# Designing an antibody against a RidA family protein

Target, a RidA family protein from Streptosporangiaceae (its residues carry no prefix): MPEGRISSGGPWEDRYGYARAVVAGPHVLVSGCTATVGGEVQHVGDAYRQTLTAFSIALDAVEKAGTTRADVVRTRMFVVNADDFDAVGKAHGEIFGDVRPACTSVQIAGLVDRRMLVEVEVEAYRAASGGGG

Starting antibody Fv (heavy chain H: and light chain L:, each numbered sequentially): VH: EVQLQESGAELMKPGASVKISCKATGYTFTSKVIEWIKQRPGHSLEWIGEINLKKGEAYYNEKVKGKVTFTADASSNTAYMQLSSLTSEDSAVYYCARRDRAHLYWGQGTTLTVSS VL: DIELTQSPATLSVTPGDSVSLSCRASQSVFRFLHWYQQKSHESPRLLIKYASTRESGIPSRFSGSGSGTDFTLSINSVETEDFGVYFCQQDFVQPETFGGGTKLDIK

Modelled complex:
């Protein structure tokens, strides 16, 4: 695996050629996450809980890359049902309300499994420390 | 405000089947899922599985595969759990629950006693 | 399945004592760990959600801490109505699982 790649150990990463996260200079780029653990979609029918789970998986990668939730500067939510925007937004606000990242939320036609209601992306930025880093 | 009303206590013989109901009333649903949870006397709570009230799609704990069947009637906001081939191990209180974010709204429980 | 191990199994205290109850997960559940109180012949009652957030209406003597695999429920100055069984629950991964419980008894 190239330098600066973080694996989540999933079999599809090797098959389709992607990493859970990529460190590129000050940027941490996390691949899309759904509420899927051990190959099974969690919290079927509950977009609020799926959003919490998906972001927890993404934030685990942010931590493994040497950054924190406070370093997140961009979030994206891909929402299958328009009726779920409020639930997804509320979950986002509970996680990032004190961080205030640039956020995009859009409706999409669907995800690879019909039980998936939302997919999320996270980008973190490790700014030079205030002392001259 | 959500209320969940379960059917009454059941006394059953080994080998029989029983169907427990859970009716949801007085609410604004943020989730369309009813969860089922078992508690044997002196034991912890065990998640049995869940059913989507609108779609009728069910997901079961692997430990109860073949024992339990969930159904639902979306028009009456009622979920059902059928247990088959009853044994004394099935004697327990069975709860239904609905989730609003982190908070589970629990039914009062249905006591099932299986005695020879 | 994620196993939750609670300790101690039974804790006998005098009203006014402060106690801590432990819950350990077999793998990380992040902050998706919740605490319930169950009194005899009652449904469980949510006390603490997401490891540390007290549910509305729960007295401030209850607090939760921890993340990942190790979690603690603390009760400052136990009152007589606090006696009962306490369960931790994770809902990060299905099947949702519960700890074996800690019984809080009056001594």
């Amino acid at each position: 695996m190239p330098e600066g790649r973080i694996s989540s150990g999933g079999p599809w990463e090797d098959r389709y050629g992607y990493a859970r996260a990529v460190v590129a200079g000050p940027h941490v780029l996390v691949s899309g996450c759904t509420a899927t653990v051990g190959g099974e979609v969690q919290h079927v029918g509950d977009a609020y809980r799926q959003t919490l789970t998906a972001f927890s998986i993404a934030l685990d990668a942010v931590e493994k890359a040497g950054t924190t939730r406070a370093d997140v500067v961009r979030t994206r939510m891909f929402v299958v049902n328009a009726d779920d925007f409020d639930a997804v937004g509320k979950a986002h606000g509970e996680i990032f309300g004190d961080v205030r990242p640039a956020c995009t939320s859009v409706q999409i036609a669907g995800l690879v499994d019909r039980r998936m209601l939302v997919e999320v992306e996270v980008e973190a930025y490790r700014a030079a420390s205030g002392g001259g880093g | 405000e959500v209320q969940l009303q379960e059917s009454g206590a059941e006394l059953m013989k080994p080998g029989a089947s029983v169907k427990i109901s859970c009716k949801a009333t007085g609410y604004t649903f943020t989730s369309k899922v009813i969860e089922w949870i078992k508690q044997r006397p002196g034991h912890s709570l065990e998640w049995i599985g869940e059913i989507n009230l609108k779609k009728g799609e069910a997901y079961y704990n692997e430990k109860v595969k073949g024992k339990v069947t969930f159904t639902a009637d979306a028009s009456s906001n009622t979920a059902y759990m059928q247990l088959s081939s009853l044994t004394s191990e099935d004697s327990a209180v069975y709860y239904c629950a609905r989730r609003d974010r982190a908070h589970l709204y629990w039914g009062q429980g249905t006591t099932l006693t299986v005695s020879s | 399945d994620i196993e939750l191990t609670q300790s101690p199994a039974t804790l006998s205290v005098t009203p006014g004592d402060s106690v801590s109850l432990s819950c350990r997960a077999s793998q990380s559940v992040f902050r998706f760990l919740h605490w319930y109180q169950q009194k005899s012949h009652e449904s469980p009652r949510l006390l603490i959600k997401y490891a540390s957030t007290r549910e509305s209406g729960i007295p401030s003597r209850f607090s939760g801490s921890g993340s990942g695999t190790d979690f603690t429920l603390s009760i400052n100055s136990v009152e007589t109505e606090d006696f009962g069984v306490y369960f931790c629950q994770q809902d990060f991964v299905q099947p949702e699982t519960f700890g074996g419980g800690t019984k809080l008894d009056i001594k």

All structures and binding outcomes here are computed predictions, not measurements.

## Candidate 1

H:S31G changes a CDR-H1 serine with no stable target contact. H:R99G changes a CDR-H3 arginine that rests against Arg49 despite their like charges.

Q: Are these replacements predicted to be good or bad for binding?

A: Very bad. The model cannot place the antibody with confidence. Glycine removes the arginine's packing and may loosen both loops, but either replacement could be responsible.

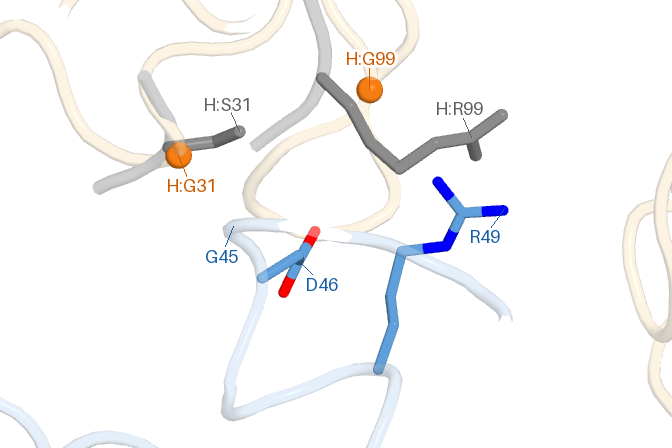
H:R99G and H:S31G, overlaid on the earlier design's pose near Gly45, Asp46 and Arg49, with old side chains gray, new ones orange and target residues blue. These views use one predicted model apiece and draw its polar contacts as dashes; a bond that most other predictions lack is treated as absent in the text.

## Candidate 2

L:F30R replaces a CDR-L1 ring lying against Ser56 and Asp60. L:F92T replaces a CDR-L3 ring touching Val37 and Thr53.

Q: Does this pair strengthen or weaken the modelled complex?

A: It weakens it greatly, and no reliable binding pose emerges. Arginine could in principle pair with Asp60, but trading both rings for polar groups probably sacrifices too much hydrophobic packing.

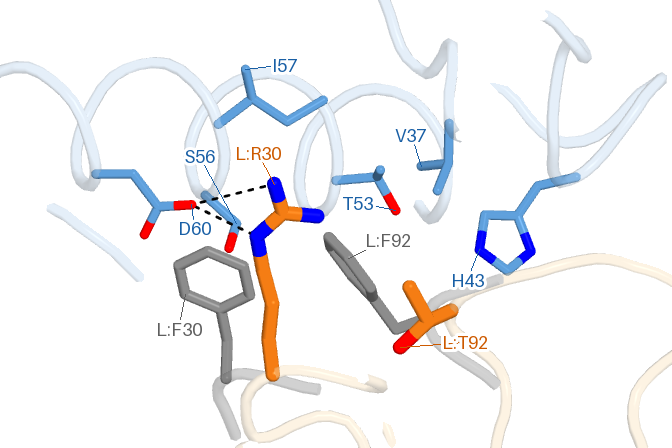
L:F92T and L:F30R with Val37, Thr53, Ser56 and Asp60.

## Candidate 3

L:R31E reverses the charge of a CDR-L1 residue that only grazes Leu52 and Ile95.

Q: Does L:R31E strengthen predicted binding?

A: No, predicted binding stays about the same. The glutamate makes no lasting contact, while H:Arg101 gains packing against Lys90. Charge seems to matter little at this peripheral position, and the starting design stays.

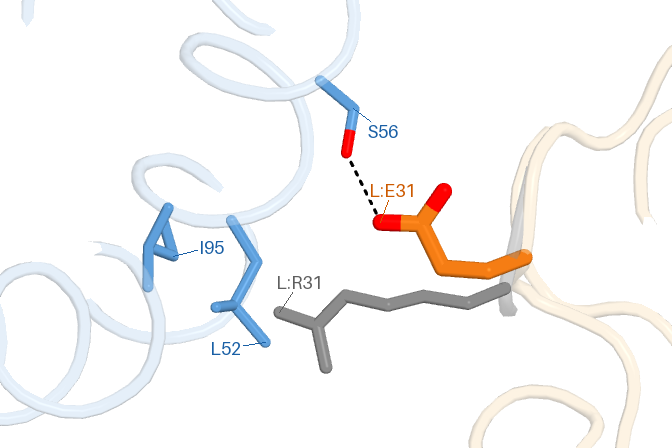
L:R31E near Leu52, Ser56 and Ile95.

## Candidate 4

L:F30R again replaces the ring against Ser56 and Asp60, now alongside L:D91S. In CDR-L3, L:Asp91 forms a salt bridge with Arg49, and its backbone hydrogen-bonds to His43.

Q: Is this combination expected to be good or bad for binding?

A: Very bad, with no dependable pose. Serine cannot balance the charge of Arg49, which may contribute. L:F30R is shared with candidate 2 and is also suspect, though neither candidate isolates it.

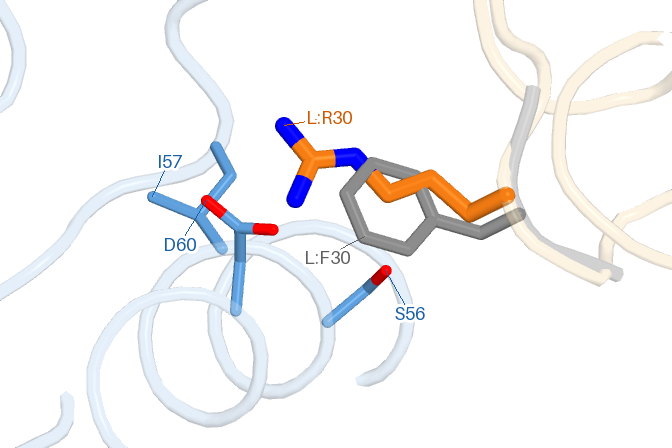
L:F30R beside Ser56, Ile57 and Asp60.

## Candidate 5

H:R101Y and H:A102S alter neighbors in CDR-H3. H:Arg101 leans on Tyr48 and pairs with Glu94, but sits near the positive Lys90. H:Ala102 just brushes Tyr48.

Q: Do these replacements strengthen or weaken the computed complex?

A: They strengthen it, and this becomes the best design so far. H:Tyr101 packs against Tyr48, Ala87 and Lys90, H:Ser102 still only brushes Tyr48, and H:Val33 now meets Gly45. Better packing and relief from repulsion may outweigh the lost salt bridge, though this candidate cannot divide the credit.

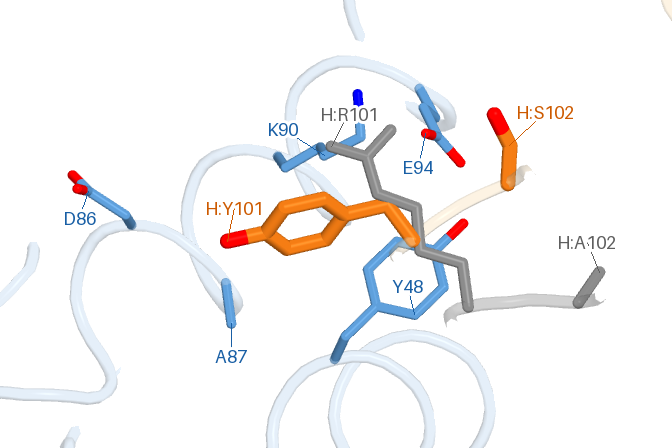
H:R101Y and H:A102S among Tyr48, Ala87, Lys90 and Glu94.

## Candidate 6

L:E96L puts leucine in place of a CDR-L3 glutamate that forms a salt bridge with Arg49.

Q: Does L:E96L strengthen binding in the model?

A: No, predicted binding gets much weaker. Leucine finds no stable contact, so the salt bridge goes with nothing in return. An arginine enclosed by an interface generally needs acidic partners to offset its loss of water.

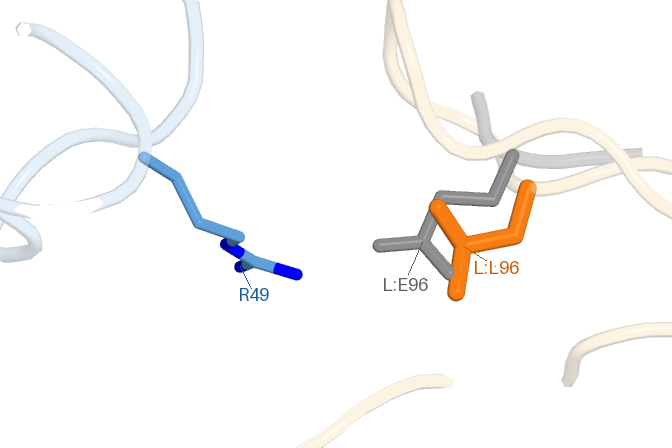
L:E96L next to Arg49.

## Candidate 7

H:E35D shortens a CDR-H1 acid paired with Arg49. L:Y50I replaces a CDR-L2 ring resting on Leu52.

Q: Is this pair predicted to be good or bad for binding?

A: Very bad. Neither new residue keeps a firm contact, probably because both are too short, and H:Val33 leaves Gly45. A new salt bridge from H:Glu50 to Arg49 and a hydrogen bond from the L:Phe92 backbone to His43 do not make up the difference.

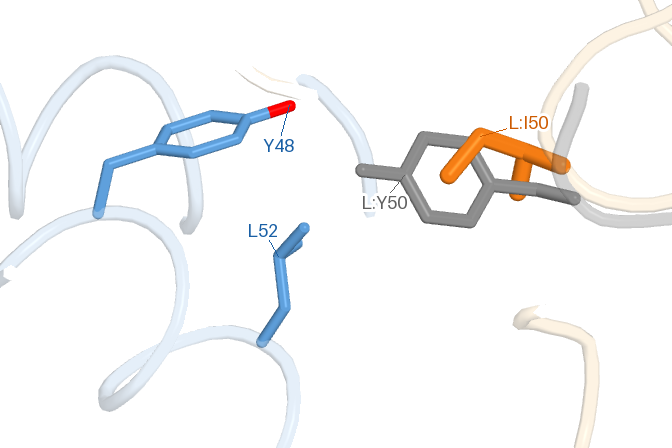
L:Y50I near Tyr48 and Leu52.

## Candidate 8

H:A58I enlarges a CDR-H2 residue with no regular target contact. L:F30L replaces the ring that, in the best design so far, lies against Asp60.

Q: Do these replacements strengthen or weaken the predicted complex?

A: They strengthen it, and both are carried forward. L:Leu30 fits against Ser56, Ile57 and Asp60 on the target helix.

H:Ile58 makes no stable contact, but the contacts around it shift. H:Glu50 pairs with Arg49, H:Asn52 hydrogen-bonds to the Gly45 backbone, and H:Lys55 packs against Gly45. H:Val33 and H:Tyr59 lose their hold on Gly45 and Val44, respectively. The gain could reflect the leucine's fit, a resettled CDR-H2, or both.

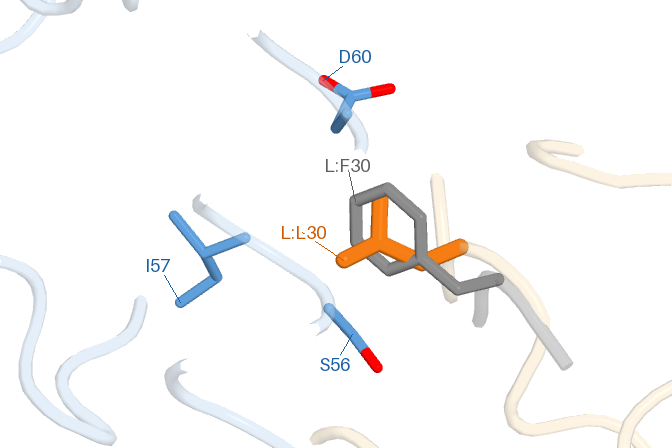
L:F30L against Ser56, Ile57 and Asp60.

## Candidate 9

H:Y101H puts a smaller, more polar ring in place of the tyrosine now touching Tyr48 and Lys90.

Q: Does H:Y101H strengthen computed binding?

A: No, computed binding gets weaker. Histidine still touches Lys90, but meets Tyr48 through a backbone hydrogen bond instead of packing. H:Ser102 loses its own backbone bond to Tyr48, and H:Arg99 stops packing against Arg49. The larger ring probably seats CDR-H3 better.

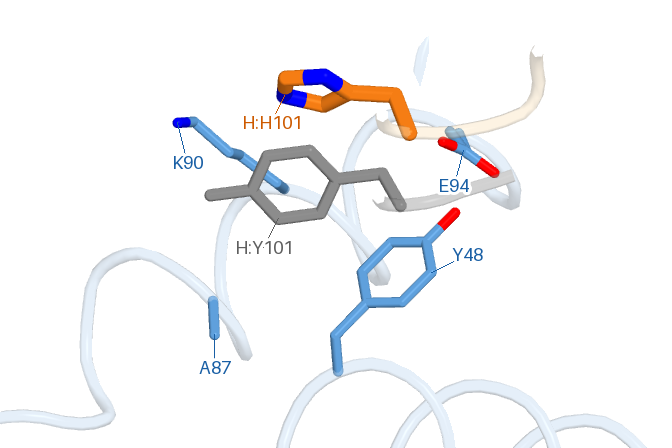
H:Y101H with Tyr48, Ala87, Lys90 and Glu94.

## Candidate 10

H:V33R introduces a long, positive side chain into CDR-H1, where valine only skims Asp46.

Q: Is H:V33R expected to be good or bad for binding?

A: Bad. The arginine does pair with Asp46 and hydrogen-bond to the Val44 backbone. However, H:Lys55 loses a salt bridge with Asp84, H:Glu57 leaves Val44, and L:Gln94 loses a hydrogen bond to the His43 backbone. Accommodating the arginine seems to cost more than its new bonds repay.

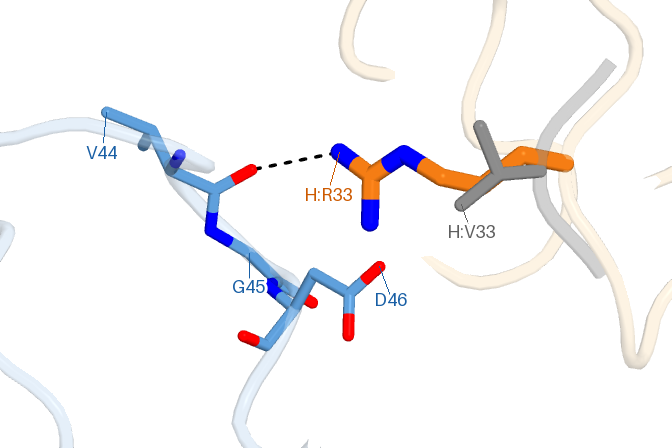
H:V33R beside Val44, Gly45 and Asp46.

## Candidate 11

H:Y101D places an acid where tyrosine contacts Tyr48 and Lys90. L:Y50A removes the ring resting on Leu52.

Q: Does this pair strengthen or weaken the modelled complex?

A: It weakens it sharply. H:Asp101 still touches Tyr48 and forms a salt bridge with Lys90, but lies near the negative Glu94. L:Ala50 loses Leu52, and the hydrogen bonds from H:Ser102 to Tyr48 and L:Gln94 to His43 disappear. Repulsion and lost packing may both contribute.

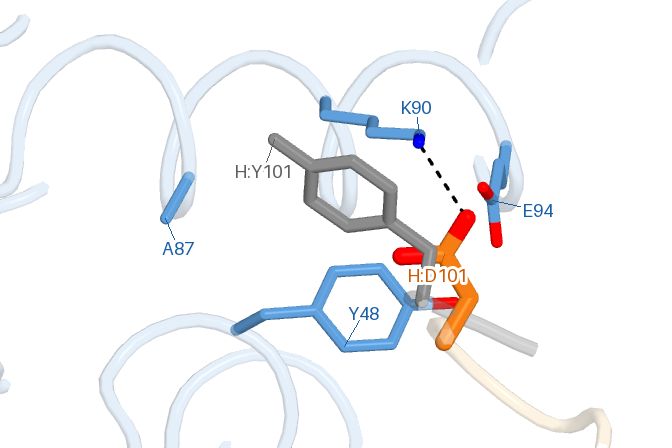
H:Y101D among Tyr48, Ala87, Lys90 and Glu94.

## Candidate 12

H:E35D and L:E96F each alter a glutamate that forms a salt bridge with Arg49.

Q: Do these replacements strengthen predicted binding?

A: No, predicted binding gets weaker. H:Asp35 again falls short of the target, and H:Glu50 also loses its bridge to Arg49. L:Phe96 packs against His43 and Arg49, which the leucine of candidate 6 does not. That may soften the loss, but a ring appears to be a poor substitute for charge pairing here.

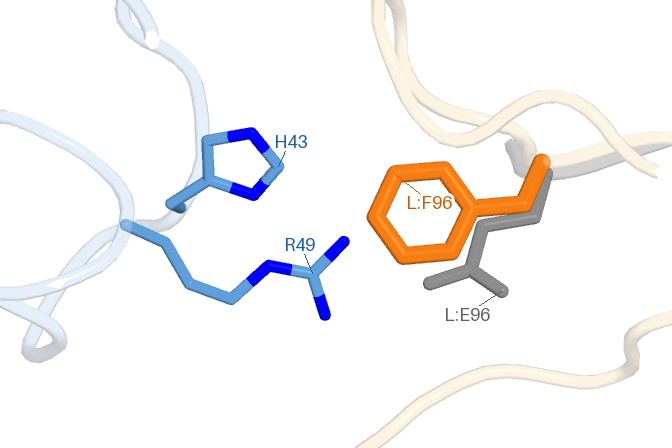
L:E96F against His43 and Arg49.

## Candidate 13

L:F32V shrinks a CDR-L1 ring covering Leu52, Thr53 and Ser56. L:Y50F removes the hydroxyl from the tyrosine on Leu52.

Q: Is this combination predicted to be good or bad for binding?

A: Very bad. L:Val32 makes only glancing contact, and H:Glu57 leaves Val44. Yet L:Phe50 packs against Leu52, Ser56 and Ile95, L:Lys49 pairs with Glu94, and L:Val93 reaches Gln42. The lost bulk at L:32 is the likelier cause, although it is not tested alone.

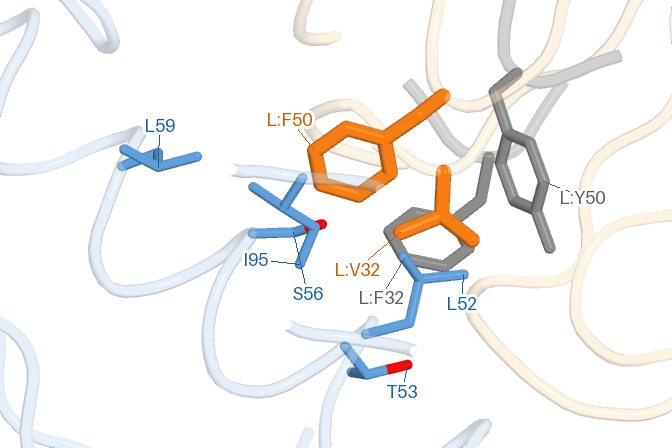
L:Y50F and L:F32V with Leu52, Thr53, Ser56 and Ile95.

## Candidate 14

H:Y101R restores the original arginine in place of the tyrosine against Tyr48 and Lys90, keeping H:Ser102.

Q: Does H:Y101R strengthen or weaken the computed complex?

A: It weakens it. Arginine touches both residues, but brings positive charge close to Lys90 without regaining the bridge to Glu94. This single change suggests that the tyrosine itself contributes to the gain in candidate 5.

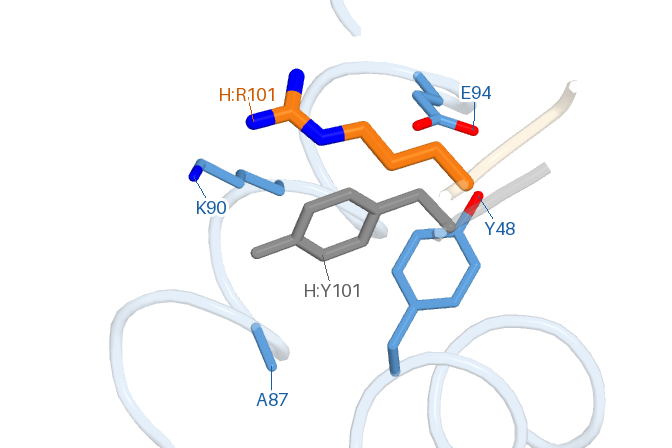
H:Y101R near Tyr48, Ala87, Lys90 and Glu94.

## Candidate 15

H:H103D puts an acid in place of a CDR-H3 histidine that has no consistent target contact.

Q: Does H:H103D strengthen binding in the model?

A: Yes, it strengthens predicted binding, giving a new best design so far. The aspartate makes no stable contact either, so the contacts do not explain the gain. An effect on loop shape or overall charge is possible.

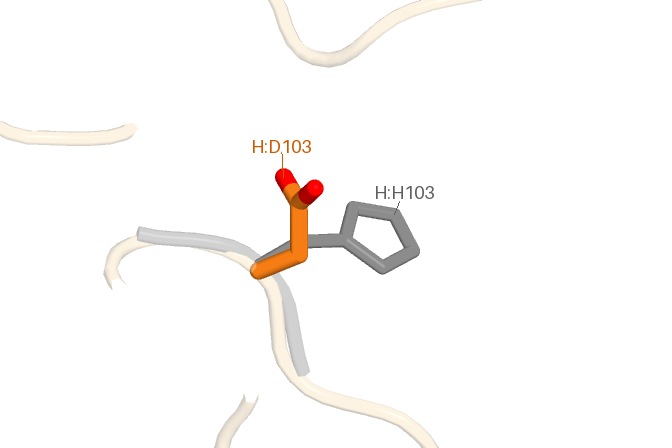
H:H103D, with no target residue close enough to be drawn.

## Candidate 16

H:Y101H replaces the tyrosine now against Tyr48, Ala87 and Lys90. H:S102T adds a methyl group to the serine whose backbone hydrogen-bonds to Tyr48.

Q: Is this pair expected to be good or bad for binding?

A: Very bad. H:His101 packs only against Tyr48, H:Thr102 loses the hydrogen bond and merely grazes Tyr48 and Leu52, and L:Tyr50 slips off Leu52. Histidine is already unfavorable alone in candidate 9, and the branched threonine may disturb the loop further.

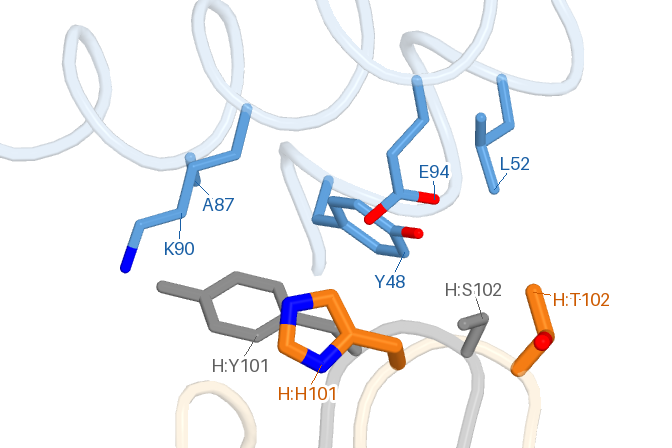
H:Y101H and H:S102T with Tyr48, Leu52, Ala87 and Lys90.

## The best design overall

Candidate 15 carries H:A58I, H:R101Y, H:A102S, H:H103D and L:F30L. It is predicted to bind far better than the starting design, with a confidently modelled interface.

Its sequence: VH: EVQLQESGAELMKPGASVKISCKATGYTFTSKVIEWIKQRPGHSLEWIGEINLKKGEIYYNEKVKGKVTFTADASSNTAYMQLSSLTSEDSAVYYCARRDYSDLYWGQGTTLTVSS VL: DIELTQSPATLSVTPGDSVSLSCRASQSVLRFLHWYQQKSHESPRLLIKYASTRESGIPSRFSGSGSGTDFTLSINSVETEDFGVYFCQQDFVQPETFGGGTKLDIK

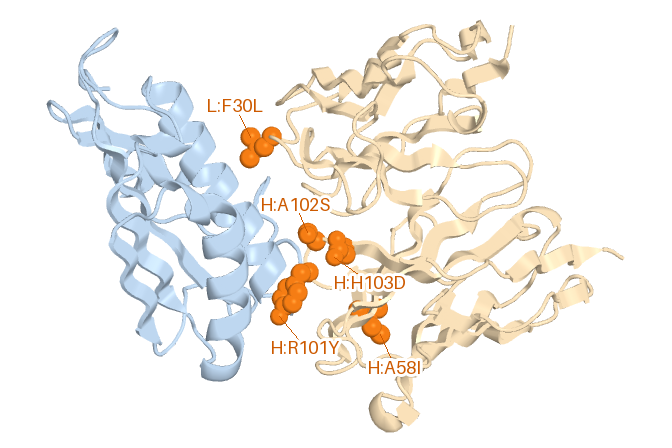
The whole final complex, with the target pale blue, the antibody pale orange and the side chains that differ from the start as orange spheres.

## What this target wants from a binder

The predictions favor long acidic side chains around Arg49, supplied by H:Glu35, H:Glu50 and L:Glu96. Candidates that shorten the acid at H:35 or make L:96 hydrophobic all fare worse.

Along the same helix, from Leu52 to Asp60, they favor substantial hydrophobic groups: leucine at L:30 and aromatic rings at L:32, L:50 and L:92. Avoid small residues at the ring positions and arginine at L:30, bearing in mind that this evidence comes from paired replacements.

Between Tyr48, Ala87 and Lys90, they favor a large neutral ring, the tyrosine at H:101, beside H:Ser102 and its backbone bond to Tyr48. Histidine fits less well, and a charge of either sign meets a like charge in Lys90 or Glu94.

At the loop from Gln42 to Asp46, the predictions favor preserving the hydrogen bonds from L:Asp91, L:Gln94 and H:Asn52, and keeping valine rather than arginine at H:33. A new salt bridge is a poor bargain when it displaces contacts nearby. They also favor aspartate at H:103, for reasons the contacts leave open.